# A nanobody against a Campylobacter VapD protein

A tyrosine projects from a helix in the middle of this site, with a lysine one turn along and a polar loop on its other side. The target is a VapD family protein from Campylobacter avium, and the binder is a 118-residue nanobody.

Target sequence: MVKRKAINFDLSTKELKKYFDNTAQAYNQIKEFMFENSFEYKQYSGYVSKEALNKKQVSKLIEKLKNQLTWLPYCVVHFDITDIAEQYDLTEQIKTPTTNLNEKQKDIRKQKK

Starting nanobody: QVKLEESGGGLVQAGGSLRLSCAASGSTSSIFIMGWFRQAPGKEREFVADILLSTGSTYYADSVKGRFTIYRDNYKNTVYLQMNSLKPEDTAVYYCNAIDPRYPADYWGQGTQVTVSS

Predicted structure:
């Protein structure tokens, strides 16, 4: 299944002390990796891929991550990937006062693509 | 955007205490980590302490362990640095730092001077 992916993780502060002077260094390396690989951060969703990814692309990303951040396997407590369901950007529709709700339902279906 | 504003610096005698504050304002809901760095004249900026905002987990430089305590305000995106048993070598400009995963660059405050005299 090809869907956008959300990545969330927790790191062990105890294990991070073996590699870093401060925890910010670790989180900044992950942030940099994510931005370089076409992820962005979404509040409540974590790092979300800008594009849909298939299983092969996910496997390749995970191997690249482990190769680039060689400390990560030893410091991760949890590392999750979740498929993101269809998302509709309704910001302009919400900001626009209107009384025609049936027309908005059809527009939402068109914006799905 | 996030703006950081430090306060609480000043002149204090050795052995004394100060509490620094750093207030984050703007779009602050996704900030992961807030912390403190310091820079003495002619030296490189060095890490002091940070706190992971989601868990409250803290981390300290060895030079300040047992003397400094970082903690957060649950409501206001404010972190504090309680500095006890101050020494002349703690004299520096103290900078607040914040890491927001939405943006590549860290946020930095303008700094607050701490001066510890004998």
């Amino acid at each position: 299944m090809v869907k956008r992916k959300a990545i969330n993780f927790d790191l062990s502060t105890k294990e991070l002390k073996k590699y870093f002077d401060n925890t910010a260094q670790a989180y900044n390396q992950i942030k940099e990796f994510m931005f370089e690989n076409s992820f962005e951060y979404k509040q409540y969703s974590g790092y979300v891929s800008k594009e849909a990814l298939n299983k092969k692309q996910v496997s390749k990303l995970i191997e690249k991550l482990k190769n680039q951040l060689t400390w990560l396997p030893y410091c991760v407590v949890h590392f999750d990937i979740t498929d993101i369901a269809e998302q509709y950007d309704l910001t302009e529709q919400i900001k626009t006062p209107t009384t025609n709700l049936n027309e908005k339902q059809k527009d939402i279906r068109k914006q799905k693509k | 955007q996030v703006k950081l504003e430090e306060s609480g610096g000043g002149l204090v005698q050795a052995g004394g205490s100060l509490r620094l504050s750093c207030a984050a304002s703007g779009s602050t809901s996704s900030i992961f980590i807030m912390g403190w760095f310091r820079q003495a004249p002619g030296k490189e900026r060095e890490f002091v302490a940070d706190i992971l905002l989601s868990t409250g987990s803290t981390y300290y430089a060895d030079s300040v362990k047992g003397r400094f305590t970082i903690y957060r305000d649950n409501y206001k995106n404010t972190v504090y640095l309680q500095m006890n048993s101050l020494k002349p070598e703690d004299t520096a400009v103290y900078y607040c730092n914040a890491i927001d995963p939405r943006y590549p660059a860290d946020y930095w405050g303008q700094g607050t001077q701490v001066t510890v005299s004998s």

Numbering runs sequentially along each chain, without an antibody scheme. All structures are computed, and each outcome reflects a model's score for the predicted interface rather than a measurement. Each trial mutates the current lead, initially the starting nanobody, and is compared with it.

## Trial 1: T58A + P104D

T58A + P104D scores below the starting design. The binder's Thr58, in CDR2, only grazes target Thr13, while Pro104 in CDR3 rests on target Phe35. The variant cannot be placed reliably, so its contacts are unknown. A carboxylate is plausibly a poor partner for that aromatic ring.

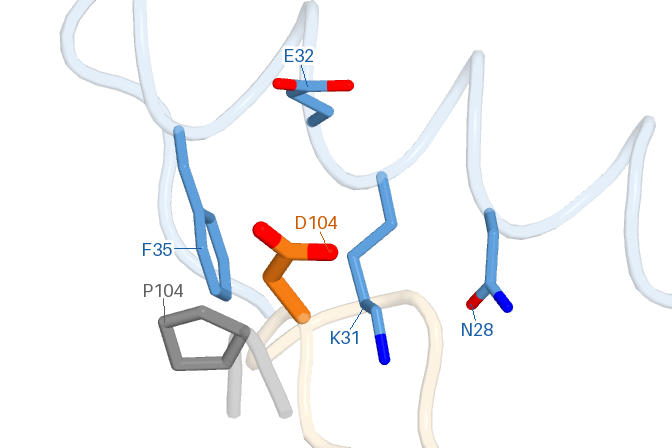
P104D laid onto the lead's pose near target Lys31 and Phe35, with the old side chain gray, the new one orange and target residues blue. These views use one predicted model apiece and draw its polar contacts as dashes; the text goes by what most predictions agree on, which may be fewer bonds.

## Trial 2: S57N + P104A

S57N + P104A is predicted to weaken binding. It replaces the CDR2 serine that hydrogen-bonds to target Thr13 and shrinks the residue against target Phe35. Again no dependable pose emerges. Alanine may offer too little nonpolar surface, but the asparagine could equally be responsible.

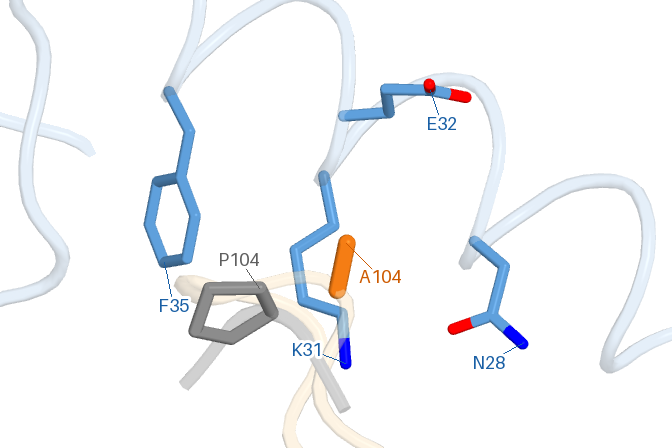
P104A laid onto the lead's pose near target Lys31 and Phe35.

## Trial 3: R102E + Y103K + D106T

R102E + Y103K + D106T is inferior by the score. In the lead's CDR3, Arg102 lies against target Tyr41, the Tyr103 backbone hydrogen-bonds to target Lys31, and Asp106 bonds to target Asn28 and forms a salt bridge with Lys31. The variant's placement is uncertain. Removing an acid and adding a base near Lys31 may be electrostatically unfavorable.

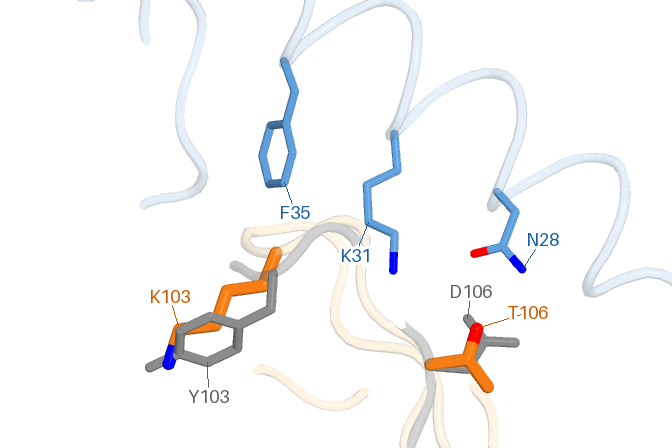
D106T and Y103K laid onto the lead's pose beside target Asn28, Lys31 and Phe35.

## Trial 4: R102W + D106E

R102W + D106E is predicted to impair binding, and the model settles on no trustworthy pose. Tryptophan may be too bulky beside target Tyr41, or the longer glutamate may misplace the charge that meets target Lys31. The starting design remains the current lead.

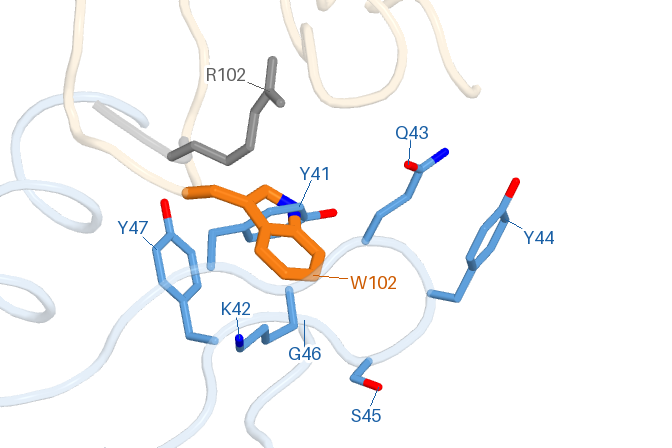
R102W laid onto the lead's pose near target Tyr41, Gln43 and Tyr47.

## Trial 5: Y59W + R102K

Y59W + R102K is predicted to strengthen binding. The binder's Tyr59, in CDR2, touches target Lys17, Asp21 and Asn22. Tryptophan keeps these contacts, adds target Thr13, Leu16, Phe20 and Thr23, and hydrogen-bonds to the Asp21 backbone. Binder Lys102 meets target Tyr41 as arginine did.

The broader indole ring seems the likelier source of the gain, although neither mutation is tested alone. Both are carried forward.

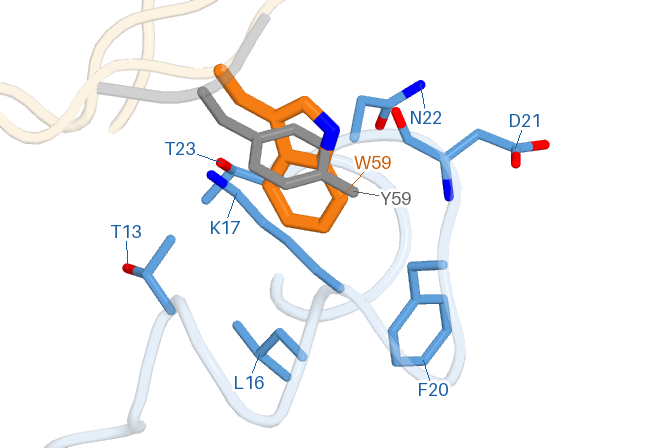
Y59W among target Thr13, Leu16, Lys17, Phe20, Asp21, Asn22 and Thr23.

## Trial 6: S30A + F32I

S30A + F32I scores above the current lead. Both CDR1 positions give up contact with target Tyr41: the binder's Ala30 just brushes target Gln43, and its Ile32 retains only target Tyr27. Binder Ser57 also loses its hydrogen bond to target Thr13. These losses do not explain the improvement, but the pair enters the current lead.

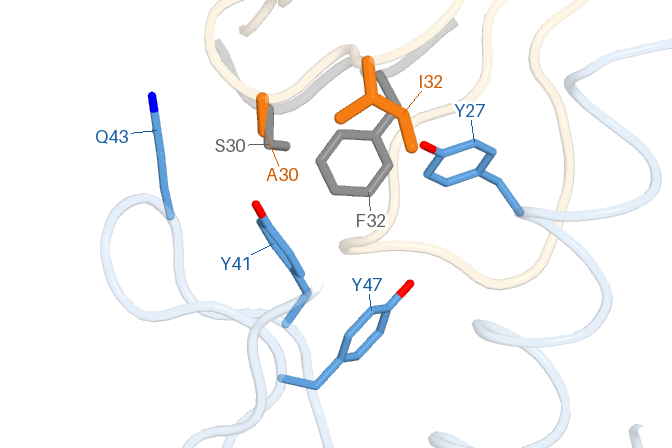
F32I and S30A beside target Tyr27, Tyr41, Gln43 and Tyr47.

## Trial 7: D50M + W59L

D50M + W59L is predicted to destabilize the complex severely. The binder's Asp50, in CDR2, hydrogen-bonds to target Thr23 and the backbone of Thr23 and Ala24, whereas methionine merely leans on Ala24. Binder Leu59 reaches only target Lys17, Asn22 and Thr23 and cannot donate the indole's hydrogen bond. The smaller footprint at 59 and a long nonpolar chain facing backbone polar groups may both contribute.

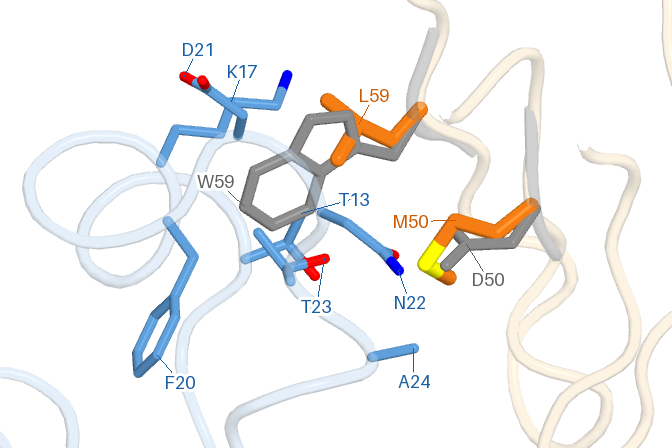
W59L and D50M near target Lys17, Asn22, Thr23 and Ala24.

## Trial 8: S29K + I33A

S29K + I33A scores below the current lead. In CDR1, Ser29 bonds to target Gln43 through both backbone and side chain, while lysine only skims target Gln43 and Tyr44. Shortening binder Ile33 removes its packing against target Tyr27 and most of its contact with Thr23. A salt bridge gained between binder Asp106 and target Lys31 apparently cannot compensate.

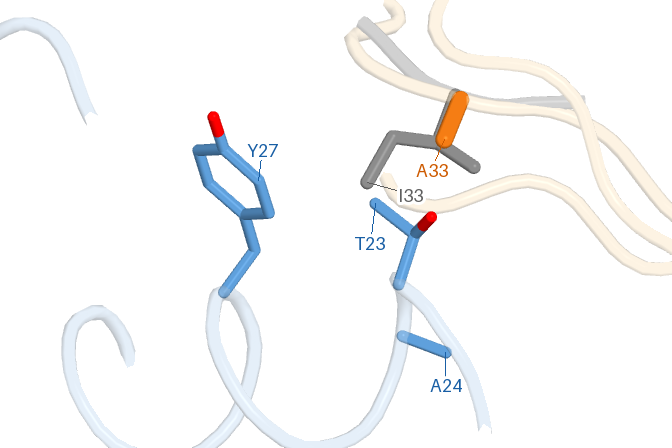
I33A facing target Thr23, Ala24 and Tyr27.

## Trial 9: T58I + P101V

T58I + P101V is predicted to weaken binding sharply. Binder position 58 stays marginal beside target Lys17. In CDR3, Pro101 contacts target Tyr41 and Tyr47, but valine keeps only Tyr41. Binder Ser29 and Asp50 each lose a hydrogen bond too, suggesting a wider shift, perhaps because proline's ring helps shape the loop.

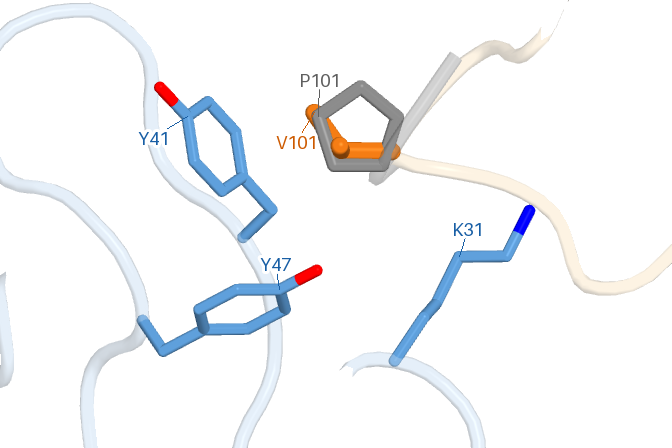
P101V near target Lys31, Tyr41 and Tyr47.

## Trial 10: L52F + T58V

L52F + T58V is far inferior by the score. Phenylalanine at CDR2 position 52 meets target Tyr27 as leucine does, and binder Val58 makes no lasting contact. Binder Asp50 loses its packing on target Thr23 and its bond to the Ala24 backbone, though Asp106 gains the salt bridge to target Lys31. The larger ring may displace CDR2, or the Thr58 hydroxyl may matter indirectly.

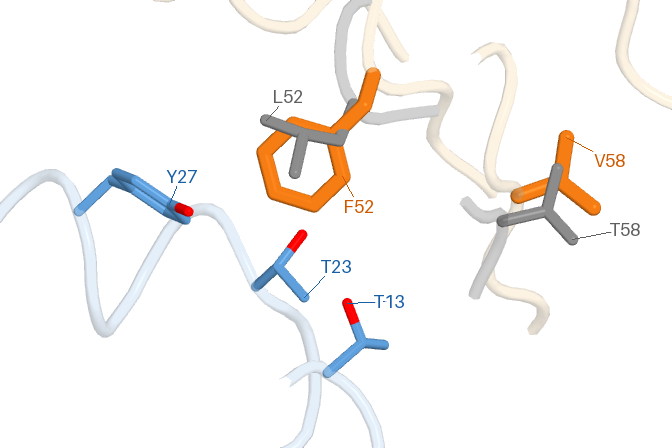
L52F and T58V near target Thr13, Thr23 and Tyr27.

## Trial 11: A30S + P104L

A30S + P104L scores about level with the current lead and is not kept. Binder Ser30 regains target Tyr41. Leu104 holds target Phe35, adds Glu32 and makes a backbone hydrogen bond to Lys31, while binder Asp100 loses its own bond to that lysine. Position 104 thus appears to accept another sizable nonpolar side chain.

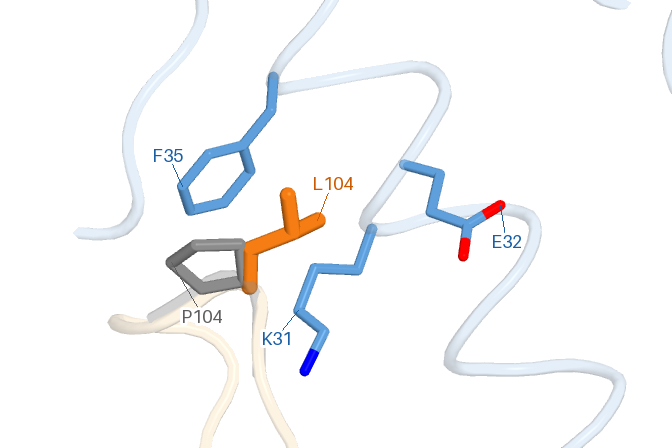
P104L beside target Lys31, Glu32 and Phe35.

## Trial 12: S29G + D50G + I99L

S29G + D50G + I99L is predicted to improve binding. Binder Gly29 preserves the backbone bond to target Gln43, while Gly50 gives up all of the aspartate's contacts. At CDR3 position 99, leucine lies on target Tyr27 and Asn28, where the original isoleucine met Ala24 and Asn28.

Binder Ile33 and Trp59 now reach target Ala24, and Trp59 leaves target Leu16 and Lys17 while gaining a hydrogen bond to Asn22. The Asp50 bonds are therefore dispensable in this combination, perhaps because glycine makes room for repacking. All three mutations join the current lead.

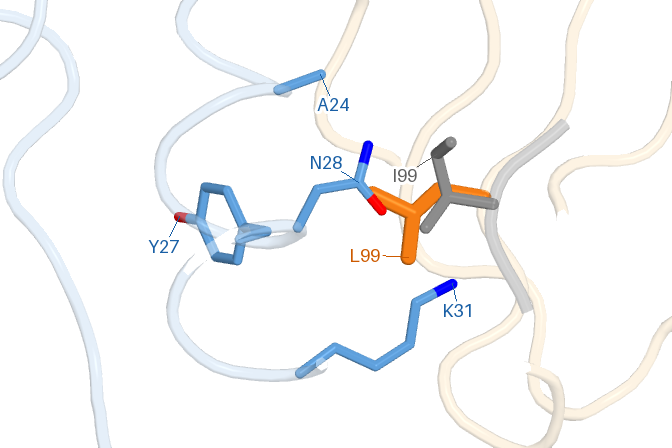
I99L near target Ala24, Tyr27, Asn28 and Lys31.

## Trial 13: L52F + K102E + Y103N

L52F + K102E + Y103N scores far below the current lead. Binder Leu52 now only brushes target Thr13 and Tyr27, Lys102 rests on target Tyr41, and the Tyr103 backbone bonds to target Lys31. No reliable pose shows what replaces these contacts. Both L52F and glutamate at 102 appeared in earlier lower-scoring variants, but neither is isolated.

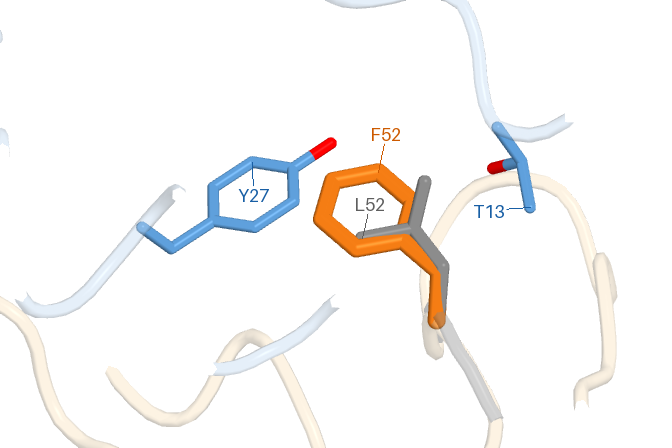
L52F laid onto the lead's pose near target Thr13 and Tyr27.

## Trial 14: W59F + Y103P

W59F + Y103P is predicted to impair binding greatly, leaving the pose unresolved. Phenylalanine lacks the donor with which binder Trp59 can bond to target Asn22. Proline at 103 may distort the CDR3 backbone that engages target Lys31.

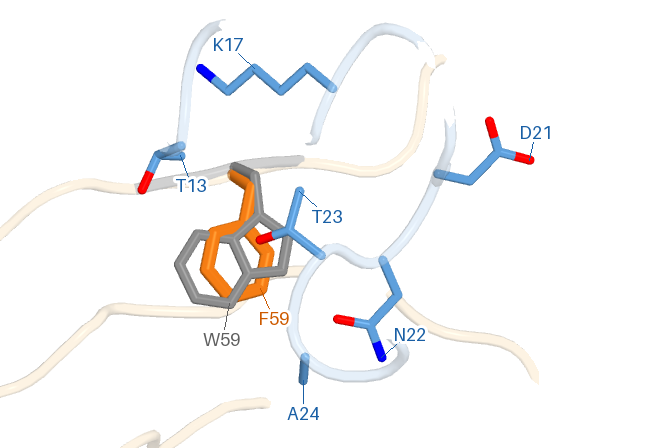
W59F laid onto the lead's pose near target Asn22, Thr23 and Ala24.

## Trial 15: I32S + K102M

I32S + K102M is predicted to destabilize the complex markedly, and the binder has no credible placement. Serine removes the nonpolar bulk that binder Ile32 sets against target Tyr27. Methionine keeps lysine's approximate length beside target Tyr41 but drops its charge. Either loss could account for the result.

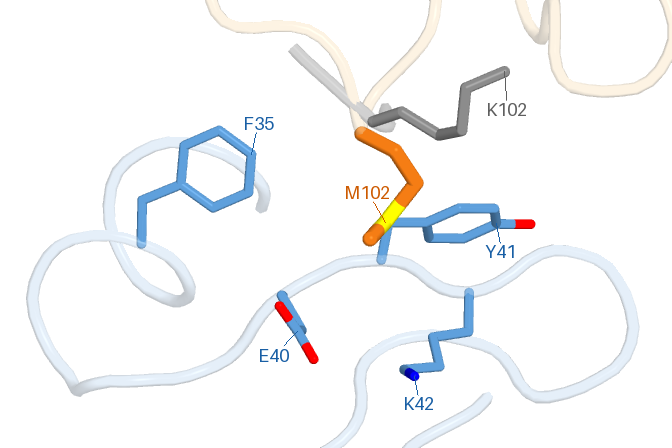
K102M laid onto the lead's pose near target Phe35, Glu40, Tyr41 and Lys42.

## Trial 16: W59P + L99T

W59P + L99T is much inferior by the score, with no convincing pose. Proline removes the indole covering target Asn22, Thr23 and Ala24, and threonine shortens the side chain against target Tyr27 and Asn28. Two packing sites are probably compromised together.

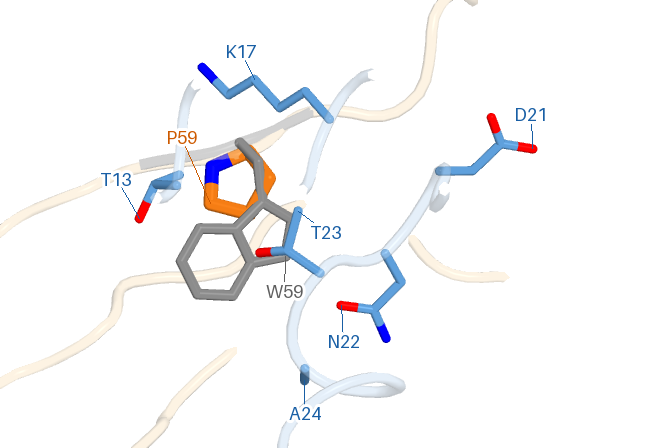
W59P laid onto the lead's pose near target Asn22, Thr23 and Ala24.

## What the target wants

The best design comes from trial 12 and carries S29G + S30A + F32I + D50G + Y59W + I99L + R102K. It scores far above the start, and its interface is predicted with confidence.

Final nanobody: QVKLEESGGGLVQAGGSLRLSCAASGSTGAIIIMGWFRQAPGKEREFVAGILLSTGSTWYADSVKGRFTIYRDNYKNTVYLQMNSLKPEDTAVYYCNALDPKYPADYWGQGTQVTVSS

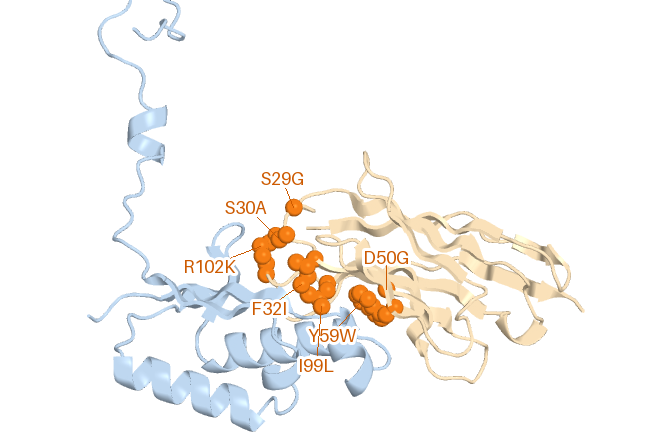
The final complex, with the target pale blue, the binder pale orange and side chains that differ from the start as orange spheres.

Because mutations always come in groups, preferences at single positions are inferences. The predictions favor aliphatic side chains around target Tyr27, supplied by binder Ile32, Ile33 and Leu99. They favor tryptophan at binder position 59, combining a broad surface with a hydrogen-bond donor at the target's Asn22 loop. Nearby, glycine suits binder position 50, and binder Phe47 stays against target Asp21 and Asn22.

Target Lys31 is held by the backbone at binder positions 100, 103 and 104 and by a salt bridge from Asp106. The favored partners for target Tyr41 are Pro101 and a basic residue at 102, while target Phe35 accepts proline or leucine at 104. At the edge, binder position 29 appears to need only its backbone bond to target Gln43.

The predictions argue against shrinking the side chains around target Tyr27, exchanging binder Trp59 for leucine, phenylalanine or proline, enlarging binder Leu52 to phenylalanine, placing an acid at 102 or 104, and disturbing the CDR3 backbone around target Lys31.